Biochemist: The target is bacterial small ribosomal subunit protein uS17: MAEAEKLVRTLTGKVVSDKMDKSVVVLIERRVKHPVYGKYVSKSTKIKAHDENNECNQGDTVTIAESRPLSKTKSWTLVKIEERATRI

The starting antibody Fv, with each chain numbered sequentially, is: VH: QVQLVQSGAEVKKPGASVKVSCKASGYTFTDYLINWVRQAPGQGLEWMGWILPEYGVPNYAQKVQGRVTMTADTSTSTAYMDLRSLRSDDTAVYYCARRAVSDSYDYIDAMDVWGQGTTVTVSS VL: DIVMTQTPLSLSVTPGQPASISCKSSQSLLDSYGGTRLYWYLQKPGQPPQLLIYEVSNRFSGVPDRFSGSGSGTDFTLKISRVEAEDVGIYYCMQDILFKATFGQGTKVEIK

Backbone model:
Amino acid sequence: MAEAEKLVRTLTGKVVSDKMDKSVVVLIERRVKHPVYGKYVSKSTKIKAHDENNECNQGDTVTIAESRPLSKTKSWTLVKIEERATRI
Amino acid sequence: QVQLVQSGAEVKKPGASVKVSCKASGYTFTDYLINWVRQAPGQGLEWMGWILPEYGVPNYAQKVQGRVTMTADTSTSTAYMDLRSLRSDDTAVYYCARRAVSDSYDYIDAMDVWGQGTTVTVSS
Amino acid sequence: DIVMTQTPLSLSVTPGQPASISCKSSQSLLDSYGGTRLYWYLQKPGQPPQLLIYEVSNRFSGVPDRFSGSGSGTDFTLKISRVEAEDVGIYYCMQDILFKATFGQGTKVEIK
Repeated sequence: MAEAEKLVRTLTGKVVSDKMDKSVVVLIERRVKHPVYGKYVSKSTKIKAHDENNECNQGDTVTIAESRPLSKTKSWTLVKIEERATRI
Repeated sequence: QVQLVQSGAEVKKPGASVKVSCKASGYTFTDYLINWVRQAPGQGLEWMGWILPEYGVPNYAQKVQGRVTMTADTSTSTAYMDLRSLRSDDTAVYYCARRAVSDSYDYIDAMDVWGQGTTVTVSS
Repeated sequence: DIVMTQTPLSLSVTPGQPASISCKSSQSLLDSYGGTRLYWYLQKPGQPPQLLIYEVSNRFSGVPDRFSGSGSGTDFTLKISRVEAEDVGIYYCMQDILFKATFGQGTKVEIK
């Protein structure tokens, strides 16, 4: 098996869409630098991540990692399902 | 002028259901979660869950899991909380509150706007 | 669930005097991104809660500078440098890490 890519950083959040093949949308919390004041502030946003085996269900808590894209755009990949959803 | 306007007070018997509405105006409804928080008489605030209107996806507090359904109608900018199998200890004021889900620096990542509250009384 | 514990639960203050409210969490609120999702709310008599402080120490728009928040890890404090009549109500701390909110029990502040 080839050596796994070195992961740069991870985010943890809730799956809010699993309707696309091998893709999920994850609701996450992160810090961003304010462009004027330079202060880091917390933001909540949505990130699309790759789910190779379609493992995620809506509402799951997951960890995703930034991975090197096959294209010019950055991508995120499912690393671990931390907690399975309680049913809707 | 950003506001959340909730439906009126309800009186219910044990075992019934109640559906509270929360109509949003003055902002992009799909940029925010809608949280539901209740407060029993003389008690503190208790988080019940949220709905993410953009995807129609809820997240429920464990205590109310199985008895609550949270939904949203993006065409009317309205969130709903439906609580079933009511008990006397469900007597409370029910609030909705928005929380931004956006990268915009103009948005505060907090429950910054609250509805006026809806009193639900459960008595036999 | 993360438990938020406030002290005191009730506080009677002479107008113009300072007040201080402690909030302790059952686990660290410092996330892996260096953020701390700790909030303070005021519920005035007969009103819904209103946001005072977000992310430990940031005053929300329109909140007077006599309100200040501080703390880290598990220990947080809200201070009111000079309590005014309009400050009466119940103060709640809250955290919402991973989109799950929990509130402290509340601290009732009264003028004596």

Structural biologist: All structures and binding changes here are computed predictions, with no measurement to confirm them.

Biochemist: Take H:Y55->V, with H: and L: marking the antibody's heavy and light chains and unprefixed residues belonging to the target. This CDR-H2 tyrosine rests against V16, S17 and K46. Would you agree that the mutant binds better?

Structural biologist: No, it is predicted to bind far worse, with no reliable placement on the target. Valine is probably too short to cover the patch the ring spans.

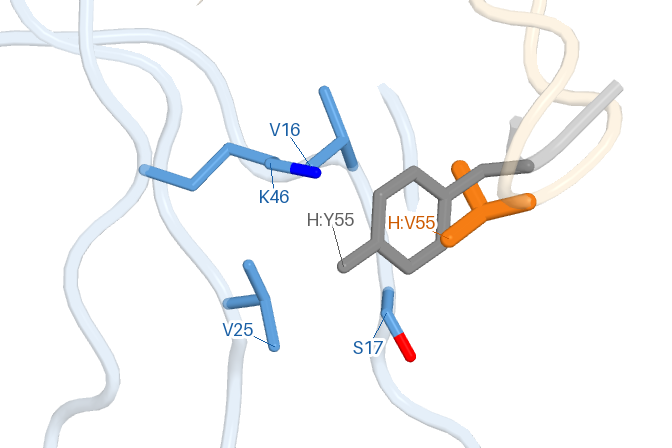
H:Y55->V near V16, S17, V25 and K46, with the old side chain gray, the new one orange and target residues blue. These views use one predicted model apiece and draw its polar contacts as dashes; the text counts only contacts that most of the models share.

Biochemist: Next come H:N59->H, H:R99->T and H:S104->T. H:N59 touches K14. In CDR-H3, H:R99 salt-bridges E29 and hydrogen-bonds S44, while H:S104's backbone bonds to K43. How does recognition change?

Structural biologist: Predicted recognition worsens sharply, leaving no trustworthy pose. Threonine cannot replace the salt bridge, but any of the three mutations could contribute.

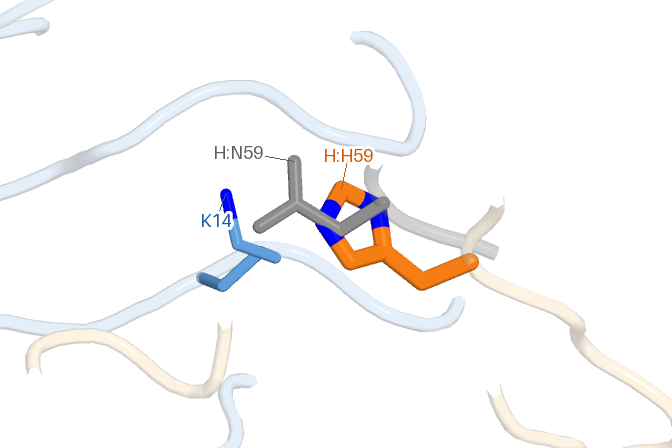
H:N59->H beside K14.

Biochemist: Judge H:T30->Y, H:L52->R and H:N59->Q. H:T30 in CDR-H1 grazes K46, while H:L52 and H:N59 in CDR-H2 meet V16 and K14. Does binding drop?

Structural biologist: Yes, steeply in the prediction, and the docking is uncertain. Arginine may suit hydrophobic V16 and the nearby lysines poorly, though it isn't tested alone.

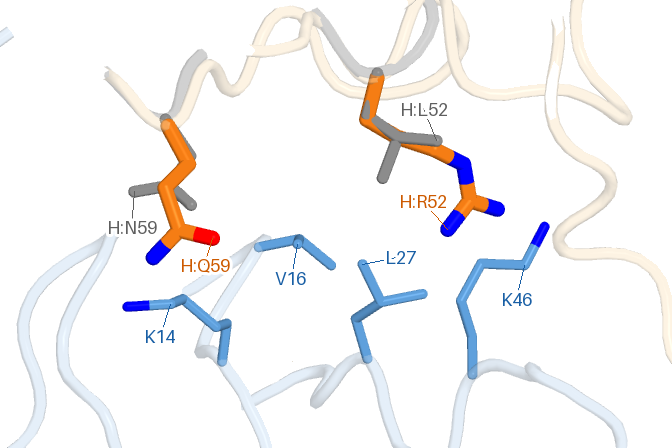
H:L52->R and H:N59->Q overlaid on the earlier pose, with K14, V16, L27 and K46.

Biochemist: Now H:N59->G, H:S102->I and H:D109->V. H:N59 touches K14, H:S102 pairs backbones with S44, and H:D109 lies against K43 and hydrogen-bonds S44. I claim this binds better.

Structural biologist: I disagree; predicted binding is worse. Glycine leaves K14, isoleucine only brushes S44, and valine rests on S42. H:D103 gains bonds to K43 and S44, but H:R99 loses S44 and H:W50 loses L27. Disrupted bonding along this target strand may explain the decline.

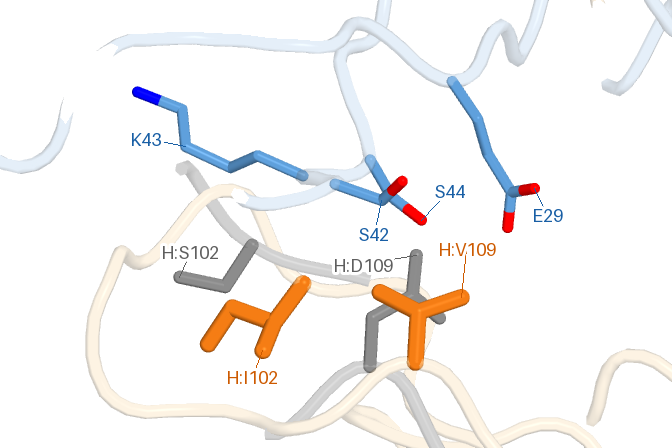
H:D109->V and H:S102->I with E29, S42, K43 and S44.

Biochemist: H:Y107 in CDR-H3 bonds to K43 through its backbone. How does H:Y107->E alter recognition?

Structural biologist: Predicted recognition is essentially unchanged. The bond survives, as a backbone contact can, and glutamate forms no salt bridge with K43. We keep the starting sequence as the working design.

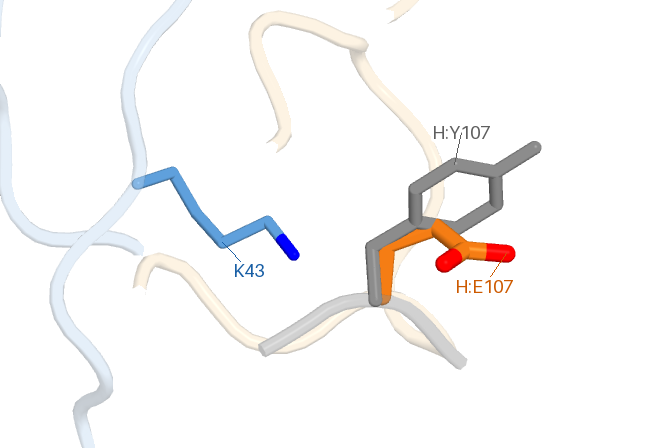
H:Y107->E beside K43.

Biochemist: Judge L:T36->N, at a CDR-L1 position with no stable target contact. Does binding drop?

Structural biologist: No, predicted binding climbs, and this becomes the working design. Asparagine only skims R31, but H:D109 and L:R37 gain hydrogen bonds to S42. Meanwhile L:Y33 leaves L11 and T12, and H:Y105 loses its bond to K33. The benefit may come indirectly, from how the loops settle.

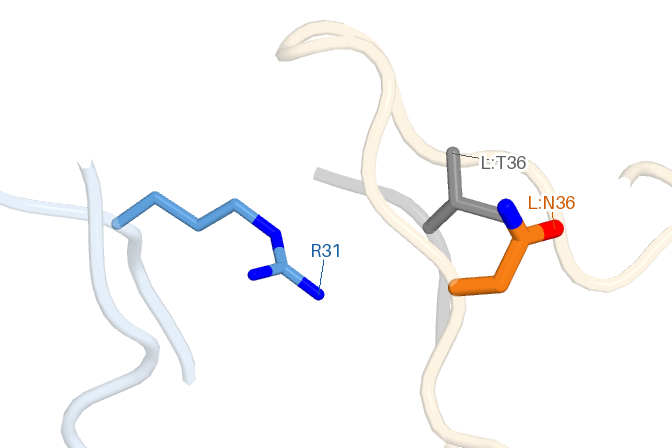
L:T36->N near R31.

Biochemist: Consider H:V101->I, L:R37->N and L:I97->V. H:V101 in CDR-H3 touches L27, T45 and K46. L:R37 salt-bridges E29 and bonds to S42, and L:I97 in CDR-L3 grazes E29. A better binder, agreed?

Structural biologist: No, a far worse one by prediction. H:I101 touches L27, S44 and K46, and L:V97 has no stable contact. L:N37 hardly reaches E29, while H:D109 loses S42 and sits near E29, acid against acid. I suspect the missing positive charge.

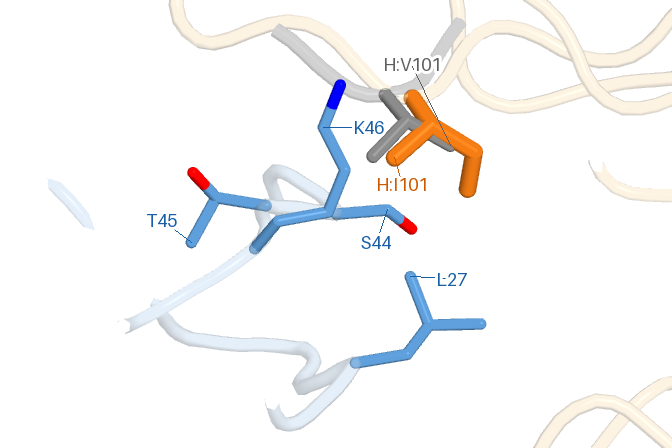
H:V101->I with L27, S44, T45 and K46.

Biochemist: What about H:V101->I and L:I97->V with H:L52->F, where the leucine contacts V16? How does recognition respond?

Structural biologist: It improves in the prediction, and all three enter the working design. Phenylalanine spans V16 and K46, H:I101 lies against L27, S44 and T45, and L:V97 brushes E29. Fuller hydrophobic packing is a plausible reason, though no single mutation can take the credit.

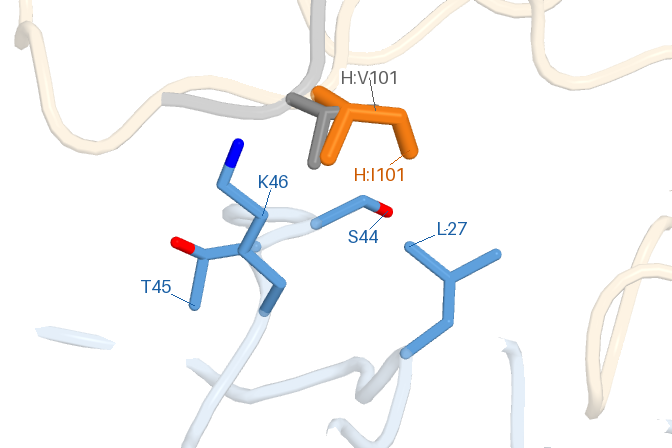
H:V101->I with L27, S44, T45 and K46.

Biochemist: Judge H:L33->F, H:Y55->W and H:D103->H. H:L33 in CDR-H1 grazes L27, H:Y55 covers V16, S17 and K46, and H:D103 in CDR-H3 hydrogen-bonds T45. Does binding fall?

Structural biologist: Yes, predicted binding falls a long way, and no dependable pose emerges. Three larger side chains may crowd the interface, but I have no contacts to check that against.

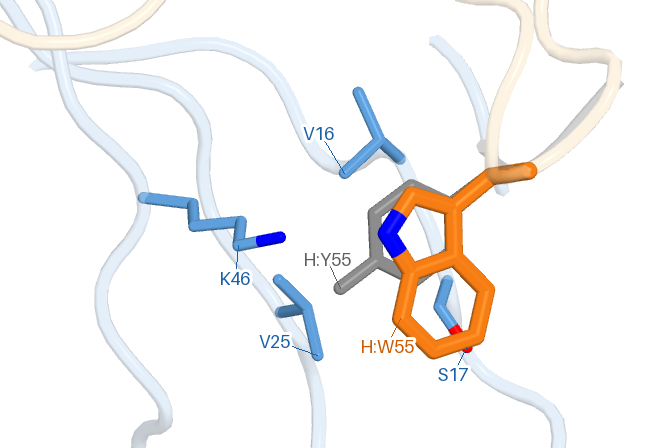
H:Y55->W overlaid on the earlier pose, with V16, S17, V25 and K46.

Biochemist: Try H:F52->V, L:Y33->M and L:L98->F. H:F52 touches V16 and K46, and L:Y33 in CDR-L1 touches R31 and Y40. L:L98 in CDR-L3 meets T12 and bonds to E29 through its backbone. Agree that this binds better?

Structural biologist: I disagree; it is predicted to bind worse. Both light-chain replacements keep their contacts, but H:V52 only skims V16 and L27. H:Y55 loses K46, and H:I101 loses S44 and T45. That suggests the smaller side chain loosens the surrounding packing.

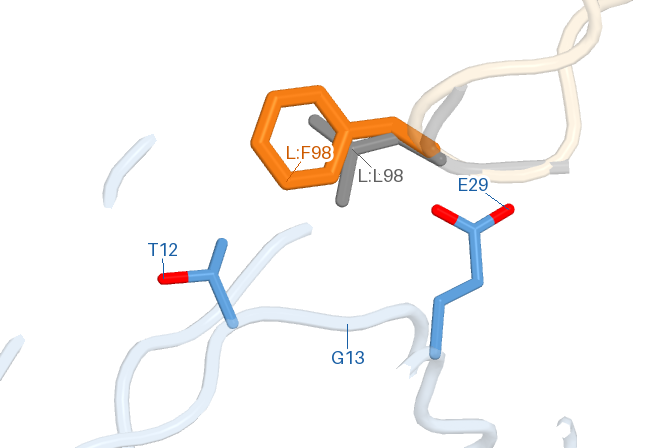
L:L98->F with T12, G13 and E29.

Biochemist: How does L:R37->N alone affect recognition, given the arginine's bonds to E29 and S42?

Structural biologist: Predicted recognition is much worse. Asparagine hydrogen-bonds E29 but cannot balance its charge. H:D109 again loses S42 and sits near E29, and L:N58 loses its bond to K39. The arginine probably helps hold a network together in this acidic spot, and its loss could account for the earlier triple mutant containing L:R37->N.

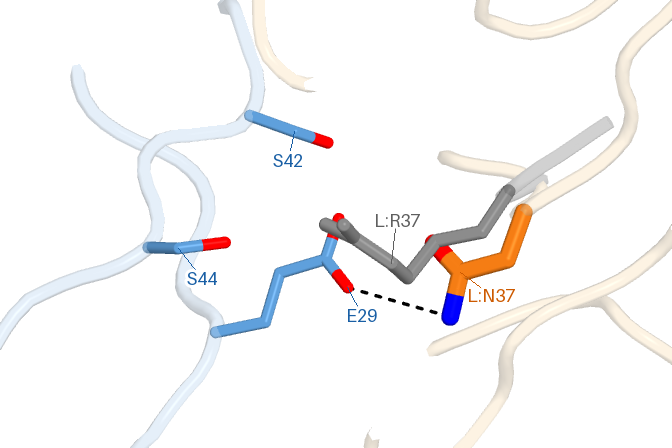
L:R37->N with E29, S42 and S44.

Biochemist: Judge H:I101->S, where isoleucine sits against L27, S44 and T45. Does binding drop?

Structural biologist: Yes, the predicted drop is large. Serine makes only glancing contact with L27, S44 and K46. Valine and isoleucine both pack here, so the site seems to need a nonpolar side chain large enough to cover L27.

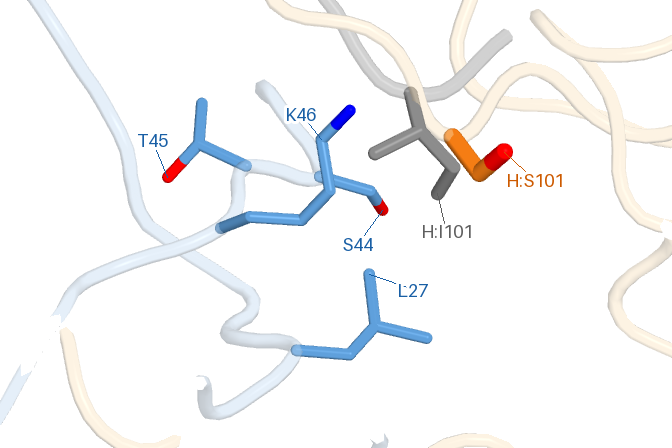
H:I101->S with L27, S44, T45 and K46.

Biochemist: Now H:S104->I, H:Y105->F and L:F99->N. H:S104 grazes K43, and H:Y105 contacts V32, H34, P35, V41 and K43. L:F99 in CDR-L3 lies on L27, I28, E29 and S44, with a backbone bond to E29. My claim is better binding.

Structural biologist: The prediction disagrees: it is far worse. H:F105 keeps broad packing, and it and H:I104 bond to K43 through their backbones. L:N99 retains only the backbone bond, while H:R99 loses its salt bridge and H:D109 loses S42. Removing the light-chain ring is the likeliest cause, though it isn't isolated.

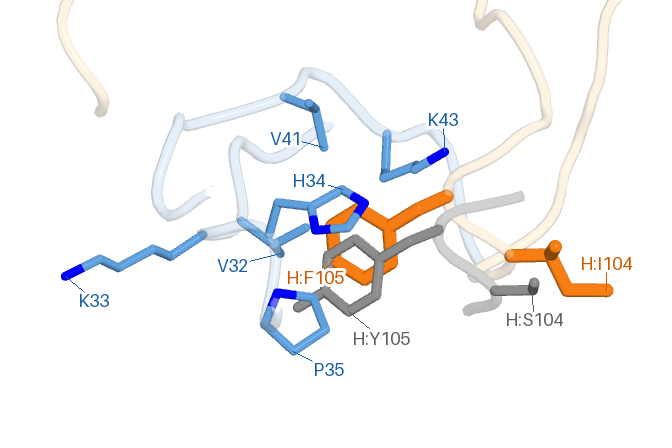
H:Y105->F and H:S104->I with V32, K33, H34, P35, V41 and K43.

Biochemist: Take H:R99->E, L:Y33->Q and L:R37->G. Both arginines pair with E29 and bond to the strand at S44 or S42, while the tyrosine touches R31 and Y40. What happens to recognition?

Structural biologist: It is predicted to worsen. H:E99 puts a negative charge beside E29, L:G37 only brushes R31, and L:Q33 bonds to Y40 through its backbone. Losing both salt bridges probably hurts. New contacts from H:D103 and L:E55 may soften the loss, though it isn't clear why this fares better than L:R37->N alone.

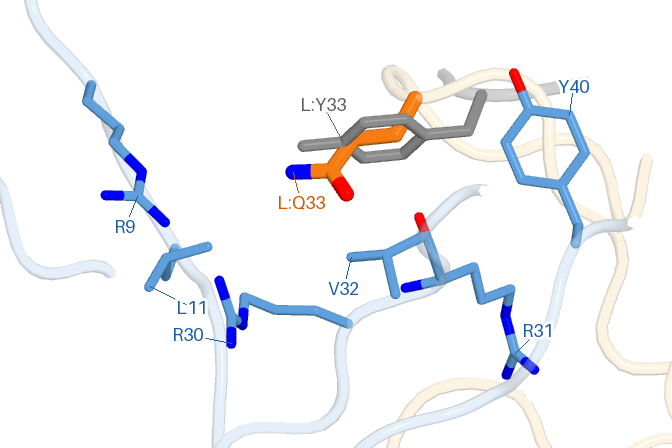
L:Y33->Q with R9, L11, R30, R31, V32 and Y40.

Biochemist: Judge L:D96->Q. This CDR-L3 aspartate sits near the like-charged E29. Does binding drop?

Structural biologist: No, predicted binding holds about steady, so the working design stays. Glutamine removes the like charge and grazes E29. H:D109 and L:R37 lose S42, while L:E55 gains a bond there and L:R37 bonds to K43's backbone. These shifts may cancel, or the repulsion may be mild.

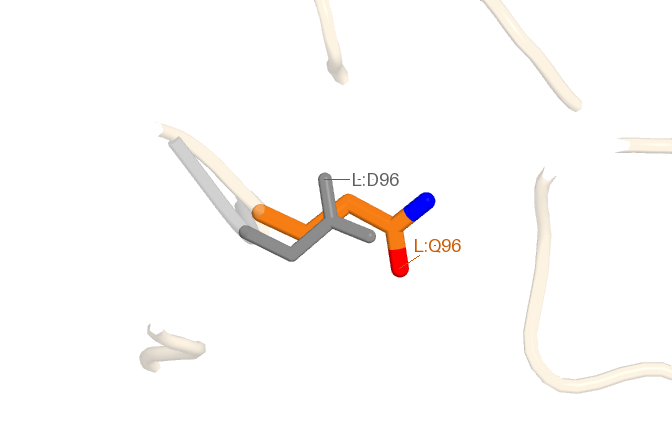
Close-up of L:D96->Q.

Biochemist: Consider H:Y55->E, H:D109->R and L:R37->N. H:Y55 covers V16, S17 and K46, H:D109 bonds to S42 and S44, and L:R37 holds E29 and S42. Better binding: agree or disagree?

Structural biologist: Disagree; it is predicted to be far worse, with no credible pose. L:R37->N is damaging even alone, and an arginine at H:109 apparently doesn't compensate.

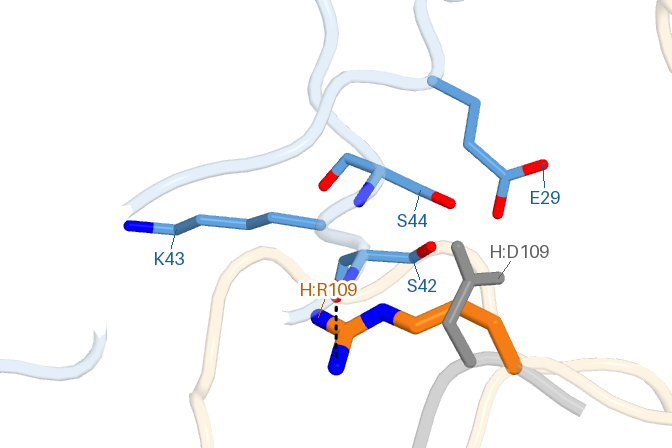
H:D109->R with E29, S42, K43 and S44.

Biochemist: How does H:Y55->E alter recognition alongside H:D103->E and H:Y107->S? H:D103 bonds to T45, and H:Y107 now has no stable contact.

Structural biologist: Predicted recognition worsens. H:E55 keeps V16 and hydrogen-bonds S17 but loses K46, despite their opposite charges. H:E103 touches T45 without the hydrogen bond, and H:S107 skims K43. H:R99 also loses E29 and S44, so the damage may be spread across the interface.

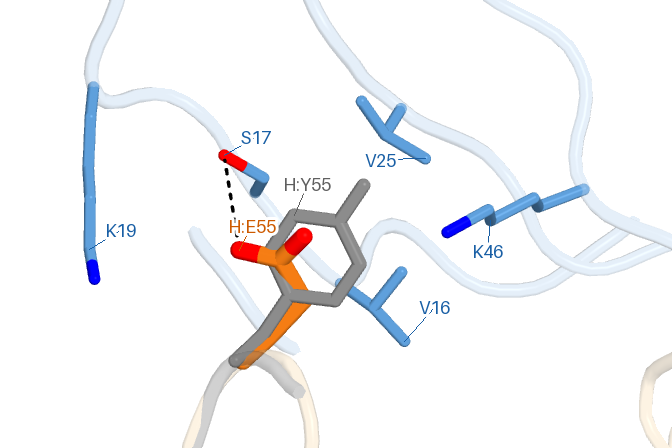
H:Y55->E with V16, S17, K19, V25 and K46.

Biochemist: Which design comes out best overall?

Structural biologist: The working design carrying L:T36->N, H:L52->F, H:V101->I and L:I97->V. It is predicted to bind far better than the start, with moderate confidence in the interface.

Its sequence is: VH: QVQLVQSGAEVKKPGASVKVSCKASGYTFTDYLINWVRQAPGQGLEWMGWIFPEYGVPNYAQKVQGRVTMTADTSTSTAYMDLRSLRSDDTAVYYCARRAISDSYDYIDAMDVWGQGTTVTVSS VL: DIVMTQTPLSLSVTPGQPASISCKSSQSLLDSYGGNRLYWYLQKPGQPPQLLIYEVSNRFSGVPDRFSGSGSGTDFTLKISRVEAEDVGIYYCMQDVLFKATFGQGTKVEIK

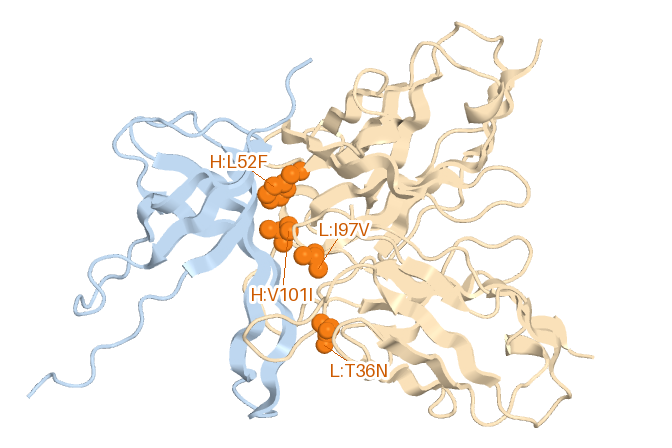
The whole final complex, with the target pale blue, the binder pale orange and side chains that differ from the start as orange spheres.

Biochemist: So what does this target want from a binder?

Structural biologist: The predictions favor hydrophobic cover over V16, L27 and the stem of K46. That means tyrosine at H:55 and isoleucine or valine at H:101, and probably phenylalanine at H:52 and L:99. They also favor positive charge beside E29, most clearly from L:R37 and probably from H:R99.

Along the S42 to T45 strand, the favored design makes hydrogen bonds through H:D109, H:D103 and the H:S102 backbone, with asparagine at L:36 apparently helping indirectly. H:Y105 lies over V32, H34 and P35, while H:E54 and L:E55 pair with K46 and R31. H:107 and L:96 tolerate the single substitutions tried, without predicted gain. The predictions argue against shrinking the hydrophobic anchors, enlarging several side chains at once, or taking positive charge away from E29.